# Changing a nanobody against a colicin D immunity domain

The target is a colicin D immunity protein domain-containing protein from Mycobacteriales.

Target sequence: MMADGRADVSRMLAVYEPLLRAFVSGELSADNFEAAYLAKFKQDRSQVPGPEFEVLDGLFADVDDYVADAVLRERAGGLDAEQLRDRARAAYTRLYESRPGPGRV

Starting nanobody, numbered sequentially: QVQLQESGGGLVQPGGSLRLSCAASGRLFSRYSMSWFRQAPGKEREFVATASSTGVRTFYADSVQGRFTVSRDNAKNTVYLQMNSLKPEDTAVYYCAISLLDDYYDIDEYWGQGTQVTVSS

Here is the predicted structure of the unmutated complex.
Amino acid sequence: MMADGRADVSRMLAVYEPLLRAFVSGELSADNFEAAYLAKFKQDRSQVPGPEFEVLDGLFADVDDYVADAVLRERAGGLDAEQLRDRARAAYTRLYESRPGPGRV
Amino acid sequence: QVQLQESGGGLVQPGGSLRLSCAASGRLFSRYSMSWFRQAPGKEREFVATASSTGVRTFYADSVQGRFTVSRDNAKNTVYLQMNSLKPEDTAVYYCAISLLDDYYDIDEYWGQGTQVTVSS
């Protein structure tokens, strides 16, 4: 039986799907997404290691790199809201949308 | 493009301690995680521990929980595995692996050559 690890991954991914969808769709501002994602990621006990967690962790790093203040961002670097939304959309696609495997059209 | 150097393996008695290091050289992206795996003779490689890219989260296999601690020093691109209360069943080649994440969330994975840990009286 190979299903137990996949069930744990599915439970973890279900925790994040509504938050990511709300941000990608435009329902949440970047500031509200930042606050919610940082809190959820730090408090989540459903996390399991693996490629899916690596995407969620990469998004955590991108959220941490988000800088709302344009003057500060120009001097110190970081992502703006549209860049963060683009990153979240890429993460959402990677985690929740099917991708063709090698050799498929 | 990324090279990994593991060190710190050796022979130790049961109940002893060892500290493994894995230093990454070459270009690293800001988003990377580092993991430890091990492989005992005749067995499949198994997960040991992971330190997330920022260090906010760590994971451990059940068999090492409470005895092993993973930590990282991002200024040196180095991760450590502190192994305490070692048992003969911890005997294995220990490998580090780095996962690099690009802006499209594609993952490139790199592996070291391994370091031998032997726990024997």

Every structure and binding effect here is computed rather than measured.

## 1. What happens with T to V at position 54, F to Y at position 59 and Y to L at position 105?

Result: Predicted affinity falls sharply from the starting design, which stays the incumbent. The variant has no reliable pose. In CDR2, T54 originally touches target F60 and A61, and F59 covers target Q47, V48, P49 and F53. CDR3's Y105 lies between target helices and hydrogen-bonds to target D62, which leucine cannot do.

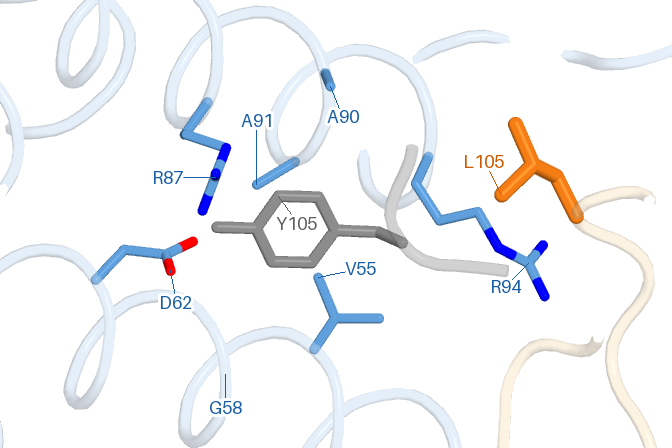
Y to L at position 105, overlaid on the earlier pose near target G58, D62 and R87, with the old side chain gray, the new orange and target residues blue. Here and below, any dashes link polar atoms that lie close in one sampled model; the text goes by what most predictions agree on, which may be fewer bonds.

## 2. What about R to K at position 57 and F to G at position 59?

Result: The variant scores far below the incumbent. No dependable pose emerges. CDR2's R57 hydrogen-bonds to target Q47 and the backbone of target F41 and K42. Lysine offers fewer donors, and glycine removes the binder's neighbouring ring entirely, so either could be responsible.

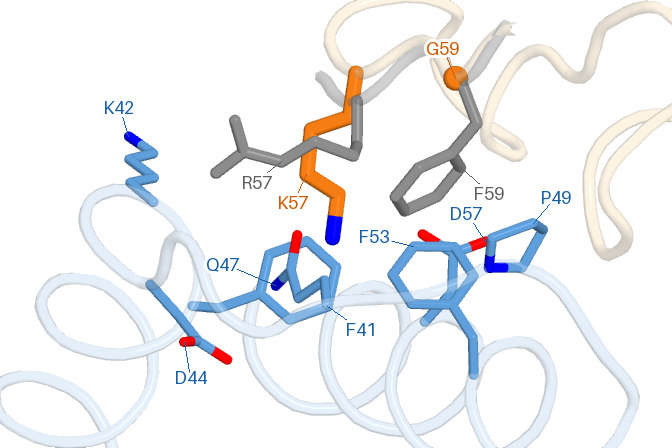
R to K at position 57 and F to G at position 59, overlaid near target F41, Q47 and P49.

## 3. How do S to R at position 99 and D to N at position 106 fare?

Result: Predicted affinity rises, making this the new incumbent. In CDR3, R99 rests against target E54, where serine made a hydrogen bond. N106 hydrogen-bonds to target R94, which aspartate only grazed. Either change could supply the gain.

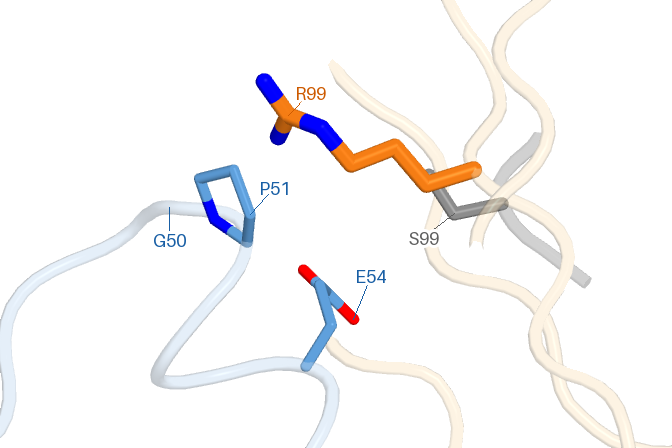
S to R at position 99, beside target P51 and E54.

## 4. What follows from R to K at position 31 and S to G at position 53?

Result: The pair comes out ahead in the prediction and is carried forward. CDR1's K31 preserves the salt bridge to target D62. CDR2's G53 keeps a backbone hydrogen bond to target D57 but gives up serine's side-chain bond. These contacts don't explain the improvement.

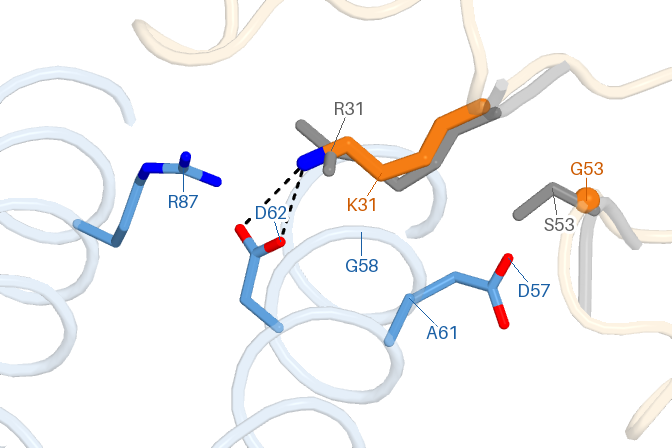
R to K at position 31 and S to G at position 53, near target D57 and D62.

## 5. What about S to R at position 33, L to N at position 101 and D to W at position 103?

Result: This variant lands far behind in the prediction. Its placement is uncertain. In the incumbent, CDR1's S33 hydrogen-bonds to target E54, while CDR3's L101 touches target V55 and its D103 pairs with target R87. Crowding, lost hydrophobic contact and the missing charge are all possible causes.

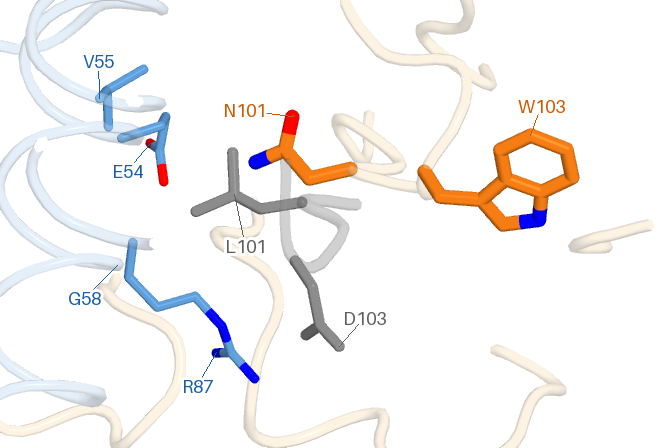
L to N at position 101 and D to W at position 103, overlaid near target V55 and R87.

## 6. What comes of S to K at position 52, V to I at position 56 and Y to L at position 105?

Result: Predicted affinity falls steeply. The model finds no convincing pose. CDR2's small S52 sits against target F53, where lysine may not fit, and V56 meets target F41 and F60. Leucine again removes the binder's Y105 ring and hydroxyl.

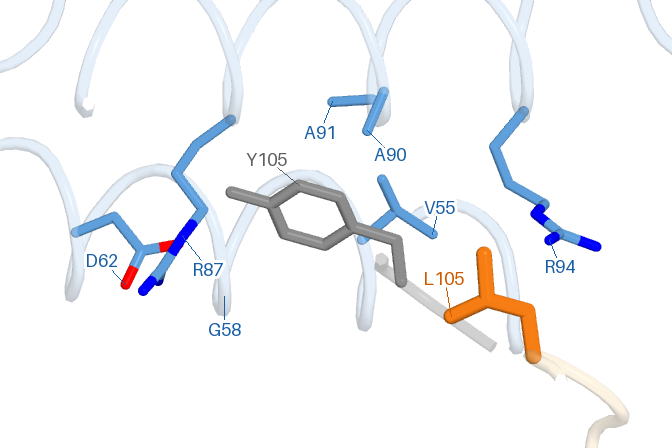
Y to L at position 105, overlaid near target V55, D62 and A90.

## 7. How about S to I at position 52, F to V at position 59 and L to Y at position 101?

Result: The trio scores well below the incumbent. With no trustworthy pose, explanations are tentative. Binder positions 52 and 101 grow beside target F53 and V55, while valine probably cannot span the patch that binder F59 covers.

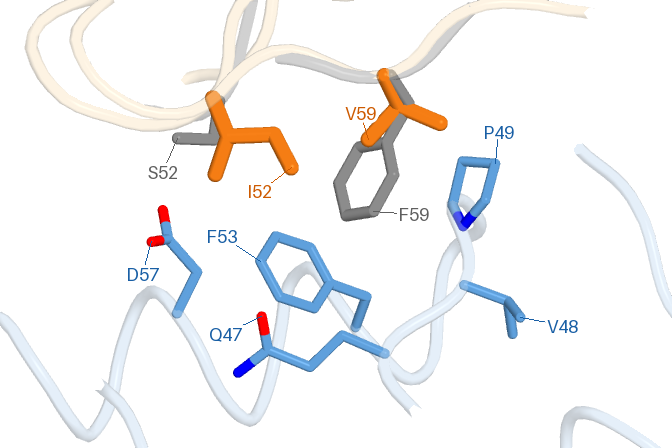
S to I at position 52 and F to V at position 59, overlaid near target P49 and F53.

## 8. What happens with K to N at position 31, F to L at position 59 and D to E at position 103?

Result: The variant comes out far behind in the prediction. The pose shifts and both salt bridges disappear: binder N31 touches only target A61, and the longer E103 merely brushes target R87 and A90. Binder L59 loses target Q47, suggesting that hydrophobicity alone is not enough there.

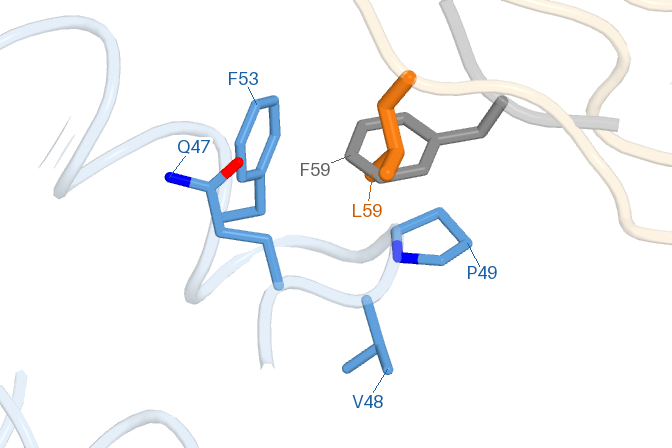
F to L at position 59, beside target Q47, V48, P49 and F53.

## 9. What about D to P at position 103, Y to H at position 105 and E to D at position 109?

Result: Predicted affinity falls a long way. In a shifted pose, binder P103 has no salt bridge, and H105 trades tyrosine's broad packing for a hydrogen bond to target R94's backbone. Binder K31 also loses target D62. CDR3 position 109 makes no lasting contact either way.

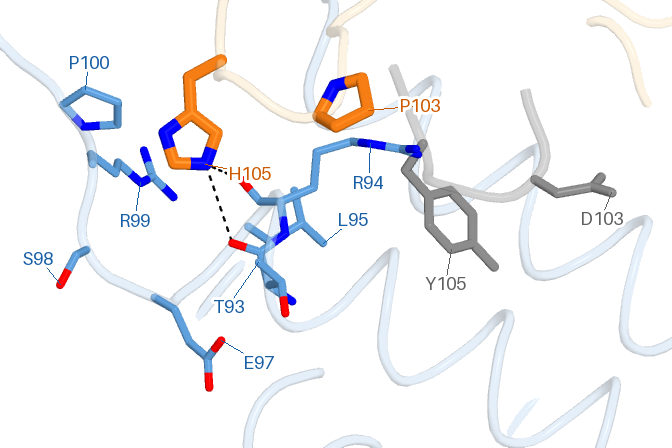
D to P at position 103 and Y to H at position 105, near target R94, with the old binder overlaid on the new pose.

## 10. How do D to N at position 102 and N to D at position 106 compare?

Result: They score far below the incumbent. Binder D106 loses asparagine's hydrogen bond to target R94 and only skims target R99. CDR3 position 102 has no stable contact before or after. Together with variant 3, this suggests a preference for N106, though neither comparison isolates it.

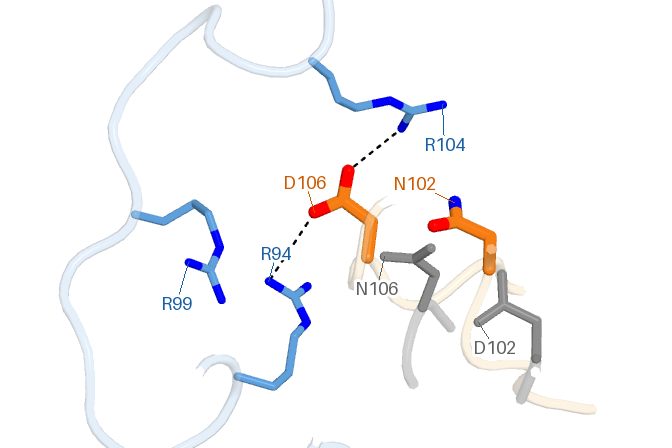
D to N at position 102 and N to D at position 106, near target R94 and R99.

## 11. What follows from F to Y at position 59 and I to F at position 107?

Result: There is a large fall in predicted affinity. No pose is well supported. Tyrosine adds a hydroxyl at a largely nonpolar patch, and phenylalanine adds bulk where CDR3's I107 meets target P51. Either might disturb the fit.

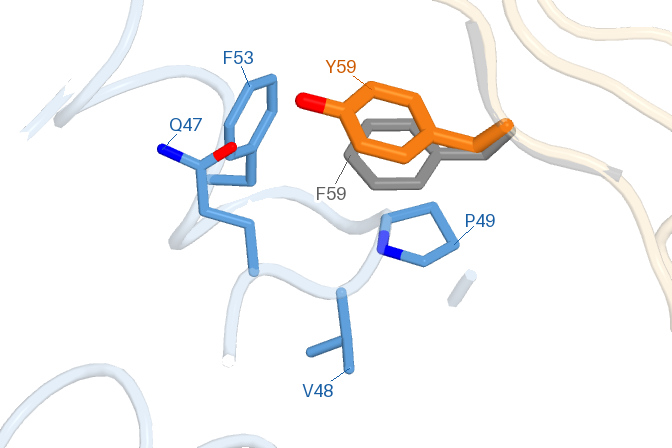
F to Y at position 59, overlaid near target V48, P49 and F53.

## 12. What about R to Y at position 57 and E to Q at position 109?

Result: This pair finishes well behind in the prediction. Binder Y57 lies against target F41, Q47 and F53 but makes none of arginine's hydrogen bonds, and binder T54 loses its bonds to target D57. Since position 109 still has no regular contact, position 57 is the likelier cause.

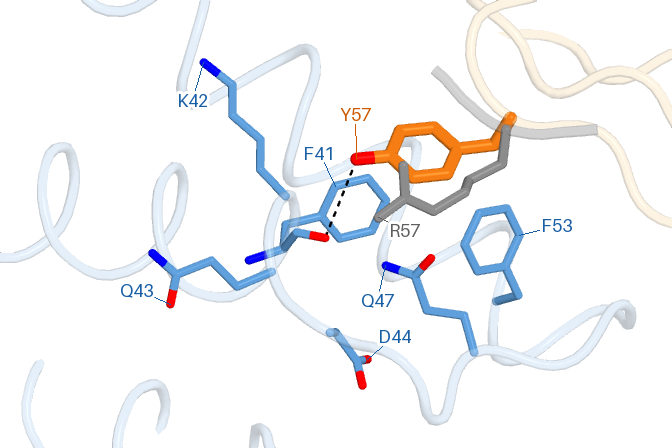
R to Y at position 57, beside target F41, K42 and Q47.

## 13. What comes of S to N at position 33, Y to L at position 104 and E to F at position 109?

Result: The variant scores far below the incumbent. Its pose is unresolved. Asparagine may be too large for binder S33's place against target E54. The other two positions, both in CDR3, previously made little or no contact, so the cause stays open.

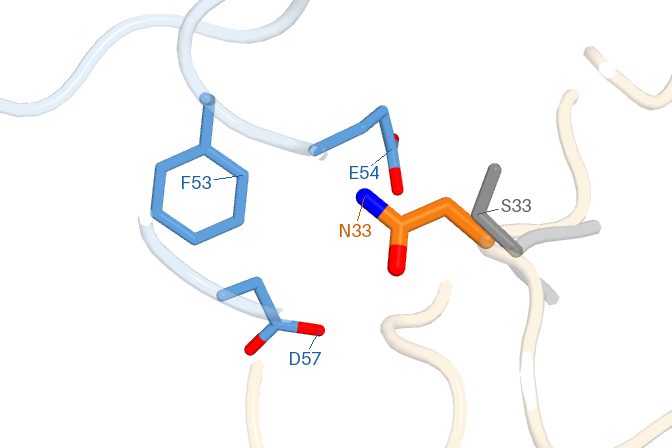
S to N at position 33, overlaid near target E54.

## 14. How do V to F at position 56 and Y to W at position 105 fare?

Result: Predicted affinity falls heavily. The pose moves, with binder F56 keeping target F41 and F60 and adding K42. Binder W105 leaves tyrosine's site and only grazes the area around target R94, while binder K31 loses its salt bridge. The larger ring may not fit between the helices.

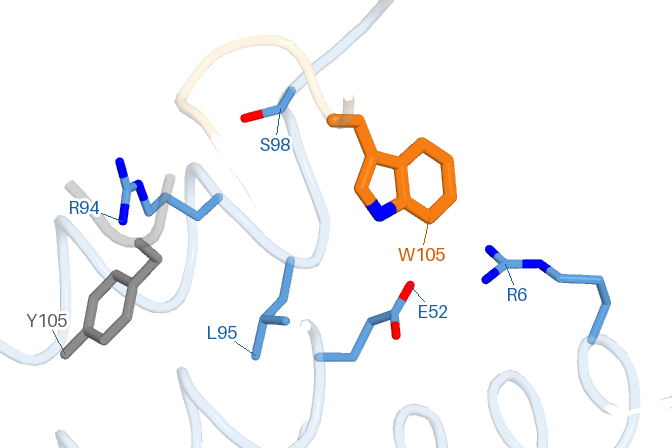
Y to W at position 105, near target E52, R94 and L95, with the old binder overlaid on the new pose.

## 15. What happens with V to L at position 56, R to S at position 99 and L to N at position 100?

Result: The variant comes out ahead in the prediction and becomes the incumbent. Binder L56 keeps target F41 and F60, perhaps filling that hydrophobic spot better. Binder S99 still touches target E54, so arginine appears dispensable, and CDR3's N100 makes no persistent contact. Elsewhere, binder K31 gains packing against target A61 and D62. No single change can take the credit.

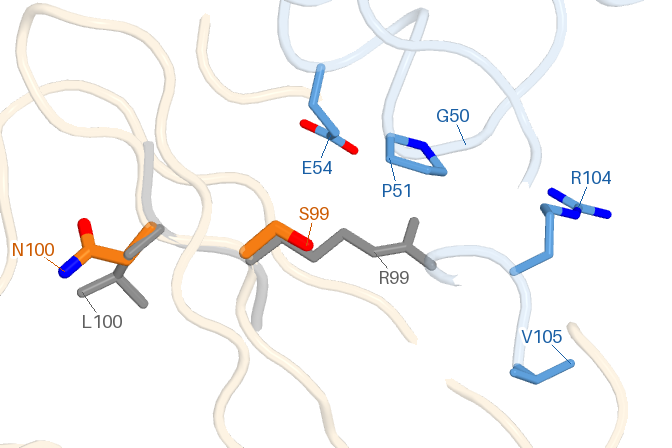
R to S at position 99 and L to N at position 100, near target E54 and V105.

## 16. What about R to V at position 57, F to M at position 59 and S to G at position 99?

Result: This one scores below the incumbent. Binder V57 touches target F41 and F53 without arginine's hydrogen bonds, and G99 hardly reaches target E54. Flexible M59 retains all four of phenylalanine's partners, which may help limit the loss.

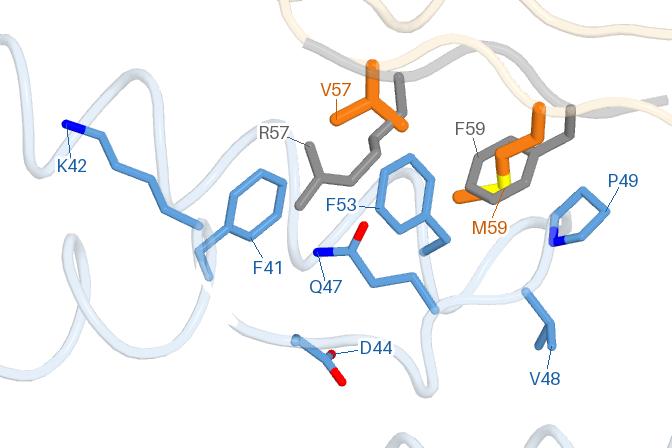
R to V at position 57 and F to M at position 59, near target F41, Q47 and F53.

## 17. What follows from K to R at position 31 and F to Y at position 59?

Result: Predicted affinity falls markedly. The binder cannot be placed with confidence. Arginine at position 31 paired with target D62 in the starting design, whereas every variant with binder Y59 has lacked a reliable pose, so suspicion rests on the added hydroxyl.

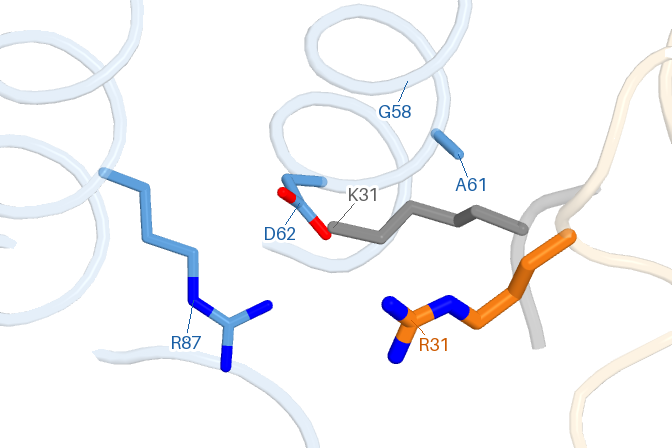
K to R at position 31, overlaid near target D62 and R87.

## 18. How about T to Q at position 54, F to L at position 59 and Y to F at position 104?

Result: The changes come out far behind in the prediction. Binder Q54 loses threonine's hydrogen bonds to target D57 and its packing on target F60 and A61. Binder L59 again misses target Q47, and F104 loosens the contact with target A90. All three losses could contribute.

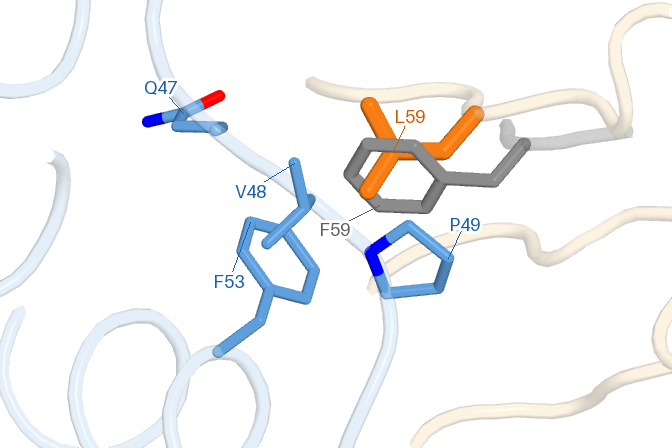
F to L at position 59, near target Q47, P49 and F53.

## 19. What comes of T to V at position 54 and R to K at position 57?

Result: The variant scores far below the incumbent. Binder V54 still touches target F60 and A61 but, lacking a hydroxyl, no longer bonds to target D57. Binder K57 keeps hydrogen bonds to target F41 and Q47 but loses the one to K42. Similar shape or charge seems insufficient when these bonds go.

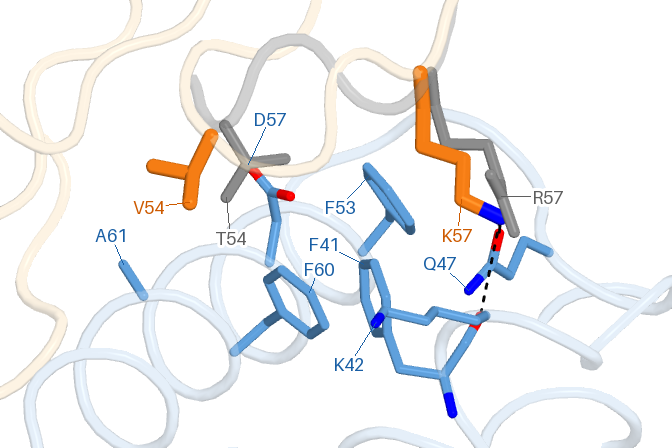
T to V at position 54 and R to K at position 57, near target K42, Q47 and D57.

## What the predictions favor

Variant 15 is the best overall, with a confidently modelled interface and predicted affinity far above the start. It carries the changes to K31, G53, L56, N100 and N106.

Final sequence: QVQLQESGGGLVQPGGSLRLSCAASGRLFSKYSMSWFRQAPGKEREFVATASGTGLRTFYADSVQGRFTVSRDNAKNTVYLQMNSLKPEDTAVYYCAISNLDDYYNIDEYWGQGTQVTVSS

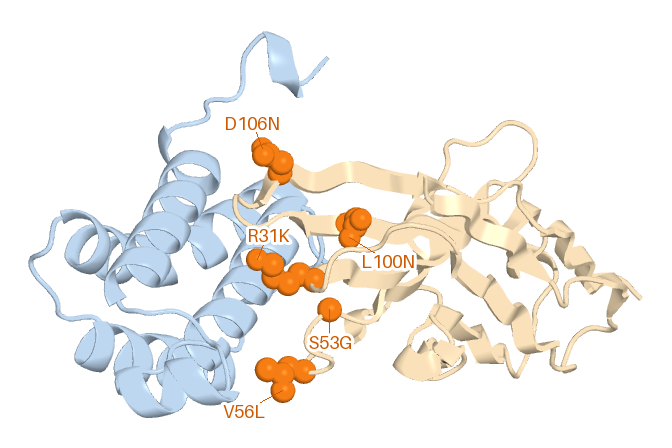
The final complex, with the target pale blue, the binder pale orange and side chains that differ from the start as orange spheres.

The predictions favor two aromatic anchors on the binder: F59 across target Q47, V48, P49 and F53, and Y105 between the helices, its hydroxyl reaching target D62. Binder position 56 suits a medium aliphatic side chain against target F41 and F60.

Around these, the target appears to want specific polar partners: binder R57 for target Q47 and the F41 and K42 backbone, T54 for target D57, K31 for target D62 and D103 for target R87. Binder N106 is also favored, although its bond to target R94 is absent from the final model.

Since changes always come in groups, individual preferences remain inferences. The predictions argue against enlarging binder S33 or S52, removing either salt bridge, or swapping T54, R57, F59 or Y105, even for close chemical relatives.